Student: One tyrosine on a strand of this target is touched by all three binding loops of a nanobody. I want to learn what a binder should place there and around it. The target is the CXXX repeat peptide modification system protein from Bacillota, perhaps only one domain of it. Here are the two starting sequences.

Target: MNVKKIGKVNIGEKRAMEKIYNKRAALDELIFTICKESSPELYKKVSDDLNNAINEYNNWWKNISEKYNWIIGKDEYLILDFNTCDVIVEKLNSCENKI
Starting nanobody: QVQLVESGGGLVQAGGSLRLSCTASGRTSSIDIVAWFRQAPGKERDRVSAIVLSPVSTWYHDSVKGRFTISRDNAKNTVYLQMNSLKPEDTAVYYCAAILMRTTYEGLKFDYWGQGTQVTVSS

Predicted starting complex, target first:
Amino acid sequence: MNVKKIGKVNIGEKRAMEKIYNKRAALDELIFTICKESSPELYKKVSDDLNNAINEYNNWWKNISEKYNWIIGKDEYLILDFNTCDVIVEKLNSCENKI
Amino acid sequence: QVQLVESGGGLVQAGGSLRLSCTASGRTSSIDIVAWFRQAPGKERDRVSAIVLSPVSTWYHDSVKGRFTISRDNAKNTVYLQMNSLKPEDTAVYYCAAILMRTTYEGLKFDYWGQGTQVTVSS
């Protein structure tokens, strides 16, 4: 399988995204356990924190793409490999990984 | 885990419009990509459109460009497929599918699927 690498981030940049990813995953697990009807204020607090984590995720990609001048096609998107710090371009029309 | 439920299918005259909804539940904030697929009787399942949710990027199969629009309502955990100028050849069962956020590259492998909604376009 040919992997299209557009670049690489440094360890500090990877750690920043890793922190955001972990926060987002943890809040997603937490909100799943909250009964909105019986704990509406807690649900709202966790939901707001989750939305903030999603915004941090989007901002990380925006800032990184600007820093490195990465430009991708409109049918493409970027994936960070946490093990290698490589940034990989994937096409949304790919059929290579069918069921 | 994530569960996906499609709705909005039905019978419509050629030239008409339908809006399909894919509503997600469970660990919905981990969803990275949502795609719409369709399968007509006796045919392979085809990817119709896809959306990356964060940051937003969209794709359309050439056969639906200009007629179909994929979008998301974050507040409702719902992805829409607005289908305009429908043709009899758009008749199919439409499925939504999702990929969760990944920490390694593994290609486009859709692990979560809805049960499908029938769209029938009559002449």

Tutor: The tyrosine is the target's Tyr77. Numbering simply runs along each chain, not by an antibody scheme. Every structure and outcome we discuss comes from a structure prediction model; no assay has tested any of it. At the start, the binder's Ile33 (CDR1), Val52 (CDR2), and Arg102 and Leu108 (CDR3) all reach Tyr77. Nearby lie a helix carrying the acids Asp28 and Glu29, and a loop with Leu92.

Student: The first step is D32F, in CDR1. What does Asp32 do beforehand, and what does the mutation change?

Tutor: Asp32 has no steady contact with the target. The mutation is predicted to bind more tightly, so it becomes the incumbent. Phe32 now lies against the target's Tyr77 and Ile79, probably because an aromatic ring suits this greasy, aromatic patch better than a charged side chain.

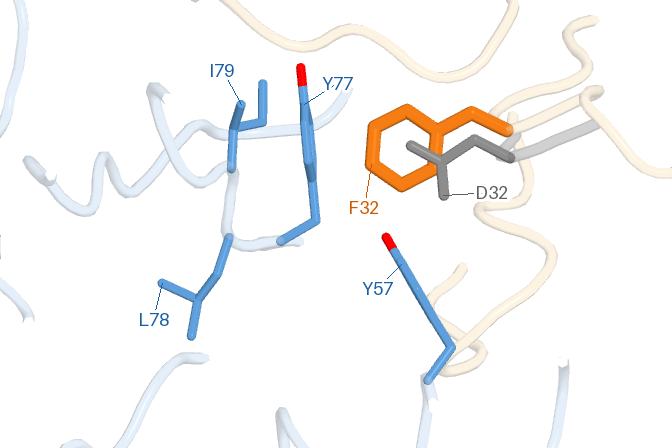
D32F in close-up, with the old side chain gray, the new one orange and the target's Tyr57, Tyr77, Leu78 and Ile79 blue. The close-ups each come from a single predicted structure, whose polar contacts are dashed; the text goes by what most predictions agree on, which may be fewer bonds.

Student: Next comes R27L + S57L + T104Y + L108I. Arg27 (CDR1) touches Glu29 and Phe32, and Ser57 (CDR2) hydrogen-bonds through its side chain to the backbone of Lys74 and Glu76. In CDR3, Thr104 touches Asp81, while Leu108 covers Tyr77, Leu92 and Ser94.

Tutor: The set underperforms in silico by a wide margin, and the incumbent stays. Leu27 and Leu57 still find contacts, but Ser57's hydrogen bonds are gone. Tyr104 makes only light contact, and Ile108 keeps just Glu90. Losing polar and greasy contacts together may explain the drop, though the step can't say which mutation matters most.

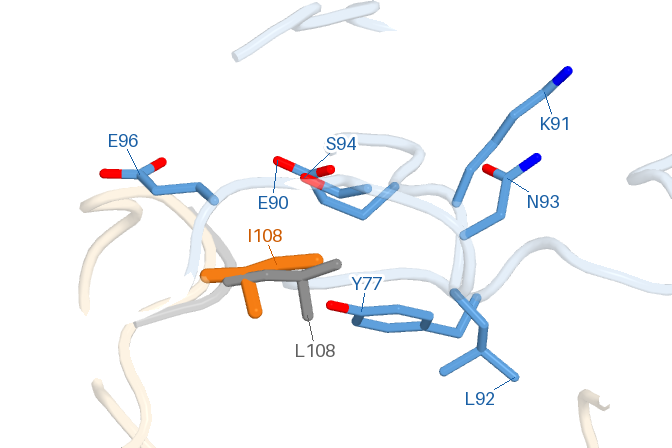
L108I, with the target's Tyr77, Glu90, Lys91, Leu92, Asn93, Ser94 and Glu96.

Student: Then S29K, in CDR1. Ser29 lies on Asp28 and Leu50, with backbone hydrogen bonds to Arg24 and Asp28 and another hydrogen bond to Asp28.

Tutor: It comes out level with the incumbent, which is kept. Lys29 retains the backbone bond to Arg24 and the contacts with Asp28 and Leu50, and adds Ile54. It loses the hydrogen bonds to Asp28; perhaps a positive charge near that acid compensates.

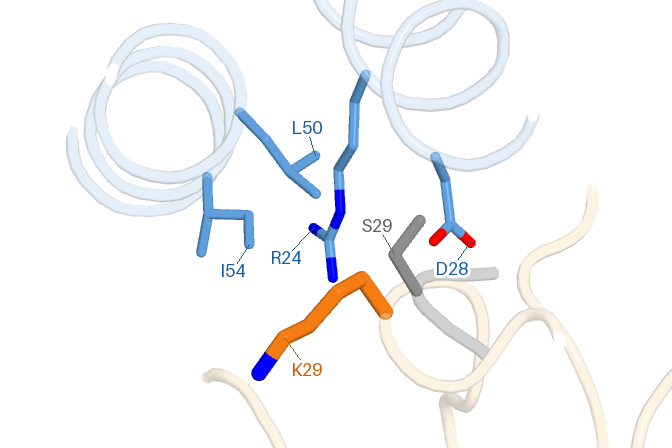
S29K, with the target's Arg24, Asp28, Leu50 and Ile54.

Student: The following step is S30R + T58L + M101L + L108M. Ser30 (CDR1) grazes Asp28, and Thr58 (CDR2) grazes Lys74, Asp75 and Leu92. In CDR3, Met101 touches Tyr21, Arg24 and Tyr57, and Leu108 touches Tyr77, Leu92 and Ser94.

Tutor: Together they outperform the incumbent in silico, and all four are carried forward. Arg30 forms salt bridges with Asp28 and Glu29 and touches Ala25. Leu58 pairs backbone to backbone with Lys74, Leu101 keeps Arg24 and Tyr57, and Met108 adds Glu90. A positive side chain beside two acids is a likely contributor, but the four aren't separated here.

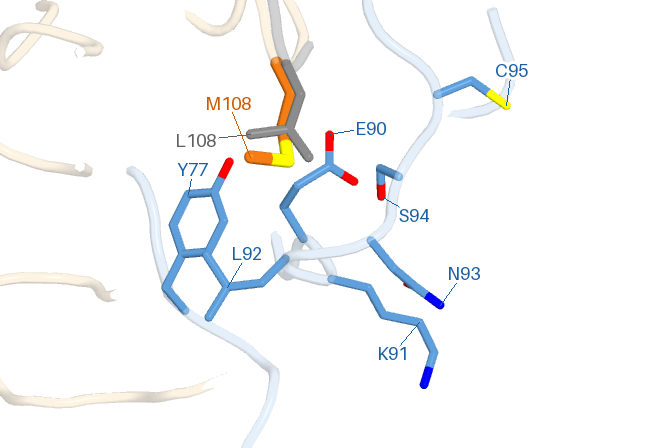
L108M, with the target's Tyr77, Glu90, Lys91, Leu92, Asn93, Ser94 and Cys95.

Student: What about I33W? Ile33, in CDR1, sits on Tyr77 and Leu92.

Tutor: This is expected to hurt badly, so the incumbent stands. Trp33 touches the same two residues, yet Arg30 loses both salt bridges and Arg47, a framework residue, loses its hydrogen bond to the backbone of Ser94. The larger side chain may be crowding its neighbors.

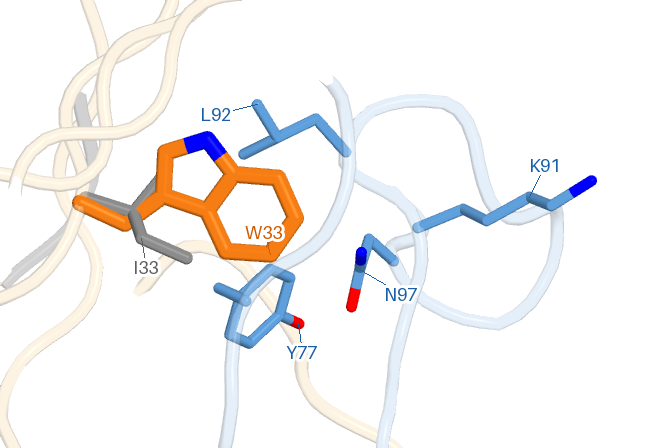
I33W, with the target's Tyr77, Lys91, Leu92 and Asn97.

Student: Now T104S, in CDR3, where Thr104 rests on Asp81.

Tutor: There is no real change, and the incumbent is retained. Ser104 only grazes Leu80 and Asp81. The two side chains are both small and polar, which fits the result.

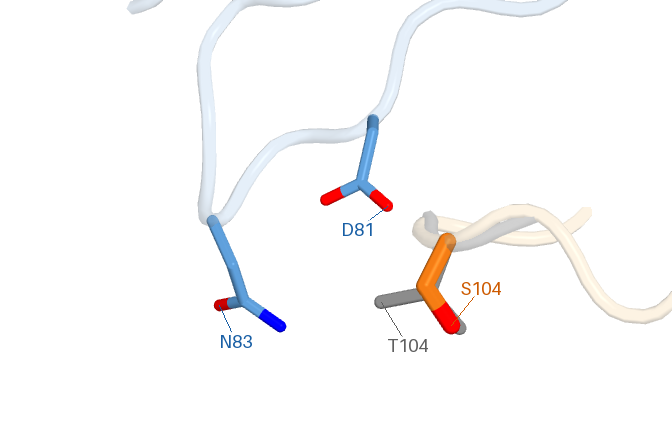
T104S, with the target's Asp81 and Asn83.

Student: Next, S54A + L101P + T104G + M108L. Ser54 (CDR2) hydrogen-bonds to Asn58. In CDR3, Leu101 touches Arg24 and Tyr57, Thr104 touches Asp81, and Met108 covers Tyr77, Glu90, Leu92 and Ser94.

Tutor: The combination is predicted to bind far more weakly, and the incumbent remains. The model no longer settles on a dependable placement for the binder, so the new contacts can't be read. Proline and glycine both alter how a loop can bend, which might be part of the trouble.

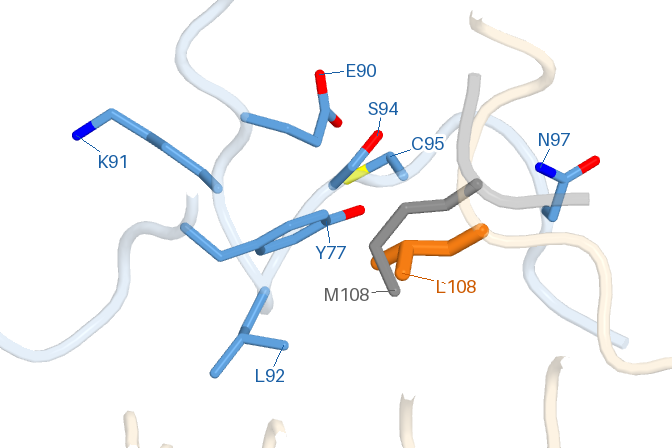
M108L, with the target's Tyr77, Glu90, Lys91, Leu92, Ser94, Cys95 and Asn97.

Student: And if Ser54 is left alone, giving L101P + T104G + M108L? The old CDR3 contacts are the ones I just listed.

Tutor: It still falls far short of the incumbent, which is unchanged. So S54A isn't needed for a large predicted loss. Pro101 only brushes Tyr21, Gly104 only brushes Asp81, and Leu108 keeps all but Glu90. Lost side-chain contact at 101 may contribute, but the three remain entangled.

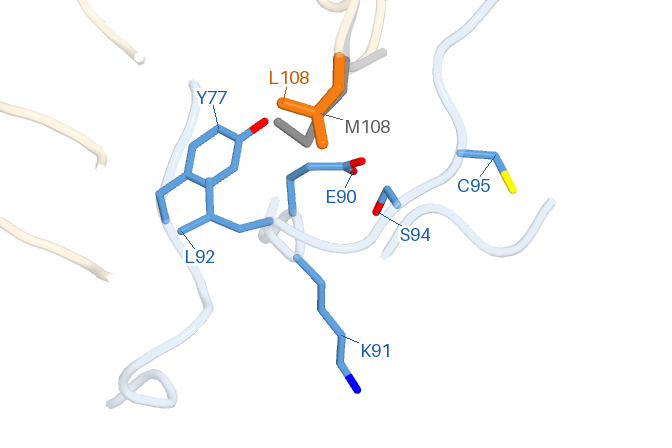
M108L without S54A, with the target's Tyr77, Glu90, Lys91, Leu92, Ser94 and Cys95.

Student: Then R30S + L101G + T104S. Arg30 bridges Asp28 and Glu29 and touches Ala25, Leu101 lies on Arg24 and Tyr57, and Thr104 lies on Asp81.

Tutor: The trio underperforms in silico by a wide margin; the incumbent holds. Ser30 merely grazes Asp28, Gly101 has only a backbone hydrogen bond to Tyr21, and Ser104 grazes Asp81. Since T104S alone makes no real difference, suspicion falls on the lost charge at 30, the lost side chain at 101, or both.

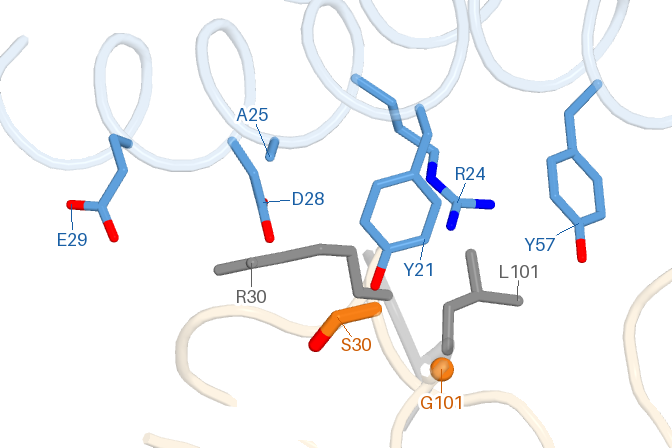
R30S and L101G, with the target's Tyr21, Arg24, Ala25, Asp28, Glu29 and Tyr57.

Student: F110S sits near the end of CDR3. Phe110 makes only slight contact with Glu96. Does it matter?

Tutor: Greatly, according to the prediction: the mutant is much weaker, and the incumbent stays. Ser110 has no steady target contact, while Arg30, Leu101 and Met108 each lose one. Phe110's own slight contact doesn't explain so large a drop. Its greasy ring may instead help hold the binder's loop in shape.

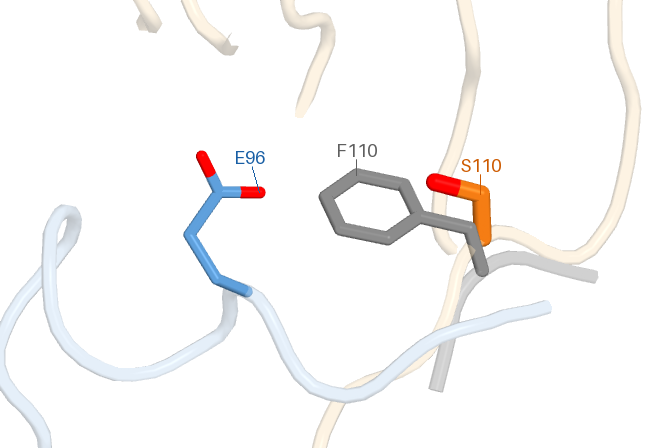
F110S, with the target's Glu96.

Student: The next set is T28S + S29N + W59L + K109L. Thr28 (CDR1) grazes Asp28. Ser29 has its bonds to Arg24 and Asp28 and also touches Leu50. Trp59 (CDR2) covers Asp75, Leu92 and Asn93, and Lys109 (CDR3) grazes Glu96 and Asn97.

Tutor: The group is expected to hurt severely, leaving the incumbent in place. Ser28 loses its light touch, Asn29 keeps the old contacts, and Leu109 moves to Lys98. Leu59 gains Glu76 and Tyr77 but gives up Asn93, while Ile33 and Ala50 lose Leu92. Replacing a broad aromatic ring could be costly, but this step doesn't isolate it.

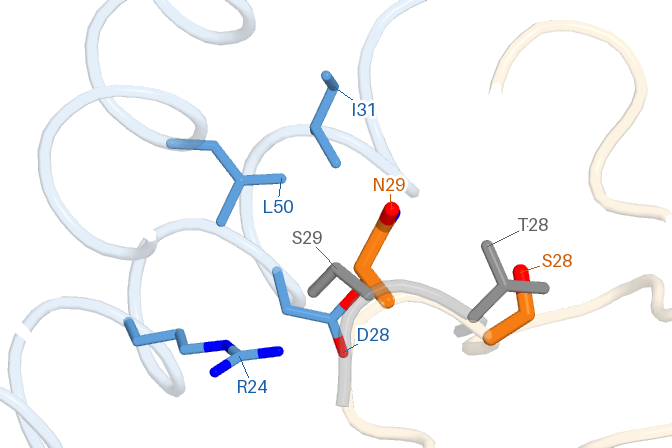
S29N and T28S, with the target's Arg24, Asp28, Ile31 and Leu50.

Student: L101R is a single mutation. Leu101 touches Arg24 and Tyr57.

Tutor: It is predicted to bind more weakly, so the incumbent is kept. Arg101 still reaches both residues, but now sets a positive charge close to the target's positive Arg24. Repulsion between them is the likely reason.

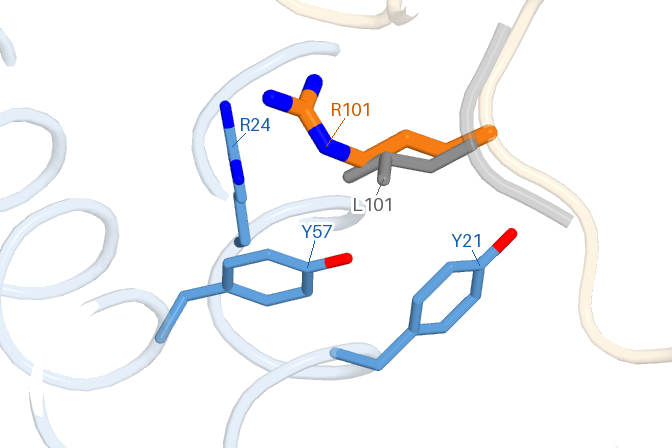
L101R, with the target's Tyr21, Arg24 and Tyr57.

Student: Y105F, also in CDR3, removes a hydroxyl. Tyr105 touches Met1, Val3, Ile79, Ile88 and Glu90, and hydrogen-bonds to Glu90.

Tutor: The two designs are about equal, and the incumbent is retained. Phe105 gives up the hydrogen bond and the contacts with Met1 and Ile79, but stays against Val3, Ile88 and Glu90. The aromatic ring seems to do most of the work here.

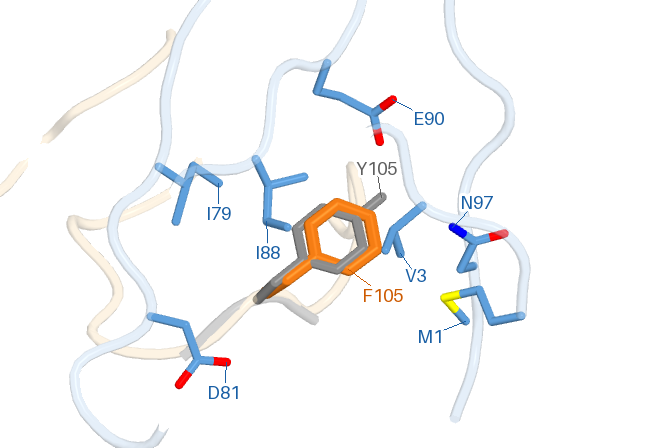
Y105F, with the target's Met1, Val3, Ile79, Asp81, Ile88, Glu90 and Asn97.

Student: Next, L58Q + L101Q + T103N. Leu58 pairs with the backbone of Lys74, Leu101 touches Arg24 and Tyr57, and Thr103 (CDR3) touches Tyr21 and Phe82, pairing with Phe82 through the backbone.

Tutor: This one underperforms the incumbent, which stays. Gln58 and Asn103 preserve the listed contacts. Gln101 trades Arg24 for Tyr21 and gains a hydrogen bond to Tyr57. Arg30 loses both salt bridges, which may account for some of the loss, but no single mutation can be blamed.

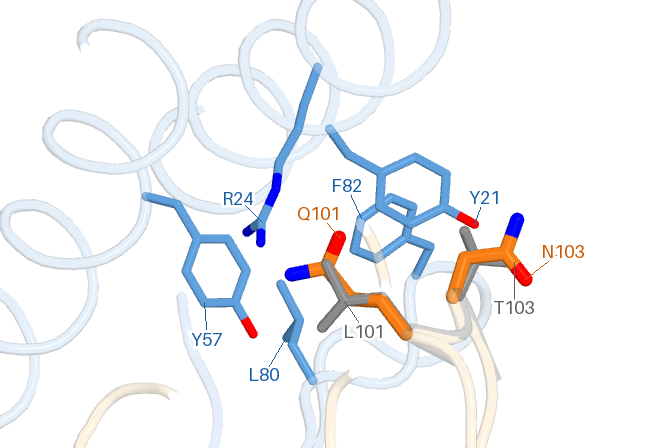
T103N and L101Q, with the target's Tyr21, Arg24, Tyr57, Leu80 and Phe82.

Student: S29K + T104S + Y105F combines three mutations we've met singly. Their old contacts are Asp28, Arg24 and Leu50 for Ser29, Asp81 for Thr104, and the Val3, Ile88 and Glu90 patch, plus Met1 and Ile79, for Tyr105.

Tutor: Together they outperform the incumbent in silico and replace it. Lys29 keeps both backbone hydrogen bonds, to Arg24 and Asp28; Ser104 touches its surroundings lightly; Phe105 keeps Val3, Ile88 and Glu90. Leu101 also gains Tyr21. Each mutation alone is roughly neutral, S29K on an earlier incumbent, and the contacts don't clearly explain the combined gain.

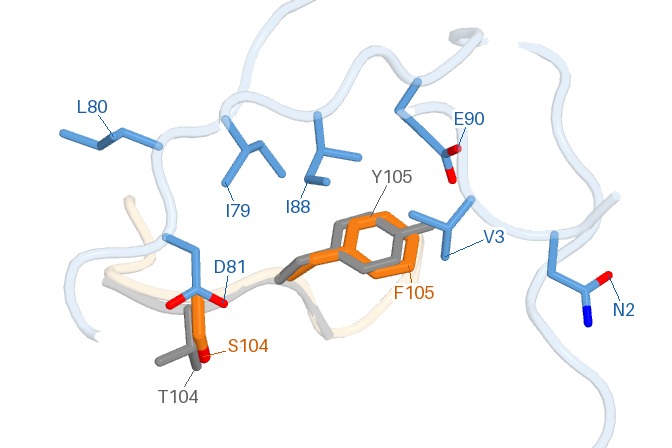
Y105F and T104S, with the target's Asn2, Val3, Ile79, Leu80, Asp81, Ile88 and Glu90.

Student: Now W59I, on its own. Trp59 covers Asp75, Leu92 and Asn93.

Tutor: The swap is expected to hurt a great deal, and the incumbent stands. Ile59 keeps Asp75 and Leu92 but loses Asn93. Arg47 loses its bond to Ser94's backbone, and Ala50 and Val52 come off Leu92. A smaller side chain without an aromatic ring probably covers this edge less well.

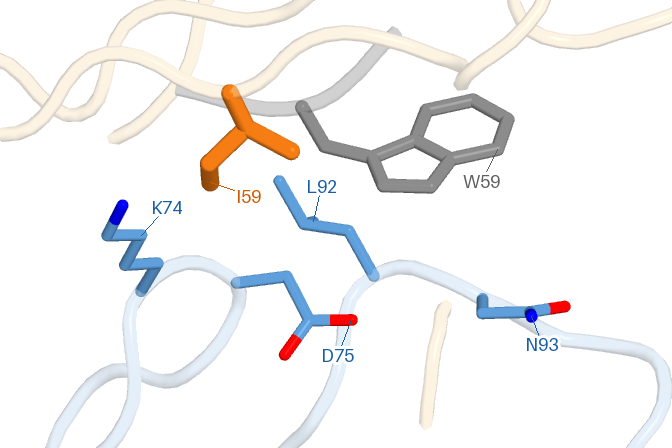
W59I, with the target's Lys74, Asp75, Leu92 and Asn93.

Student: So which design ends up best?

Tutor: The one carrying S29K, S30R, D32F, T58L, M101L, T104S, Y105F and L108M. It is predicted to bind far more tightly than the start, with a confidently modelled interface.

Best design: QVQLVESGGGLVQAGGSLRLSCTASGRTKRIFIVAWFRQAPGKERDRVSAIVLSPVSLWYHDSVKGRFTISRDNAKNTVYLQMNSLKPEDTAVYYCAAILLRTSFEGMKFDYWGQGTQVTVSS

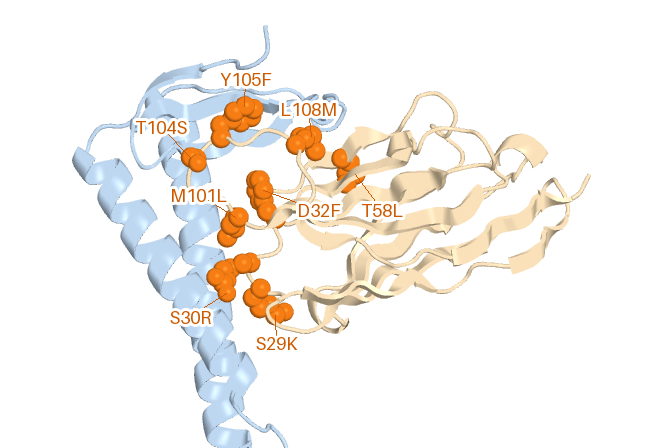
The whole complex, with the target pale blue, the binder pale orange and the side chains that differ from the start shown as orange spheres.

Student: What does this target want from a binder, then?

Tutor: The predictions favor greasy and aromatic side chains around Tyr77 and Leu92: Phe at 32, Ile rather than Trp at 33, and Trp at 59, where Ile alone costs a lot. At 108, Leu and Met both appear in good designs, while Ile appears only in a losing group.

Facing Asp28 and Glu29, they favor a positive charge at 30, though Arg30 is never tested alone. At 101, near Arg24, Leu suits and Arg is worse; Gln, Gly and Pro occur only in losing groups. An aromatic ring at 105 serves with or without its hydroxyl, and 104 accepts Thr or Ser.

Keep Ser57, whose side chain bonds to the target's backbone; its replacement by Leu is tested only within a losing group. Keep Phe110 too, despite its slight contact. Above all, avoid extra bulk at 33, lost bulk at 59 and a positive charge at 101.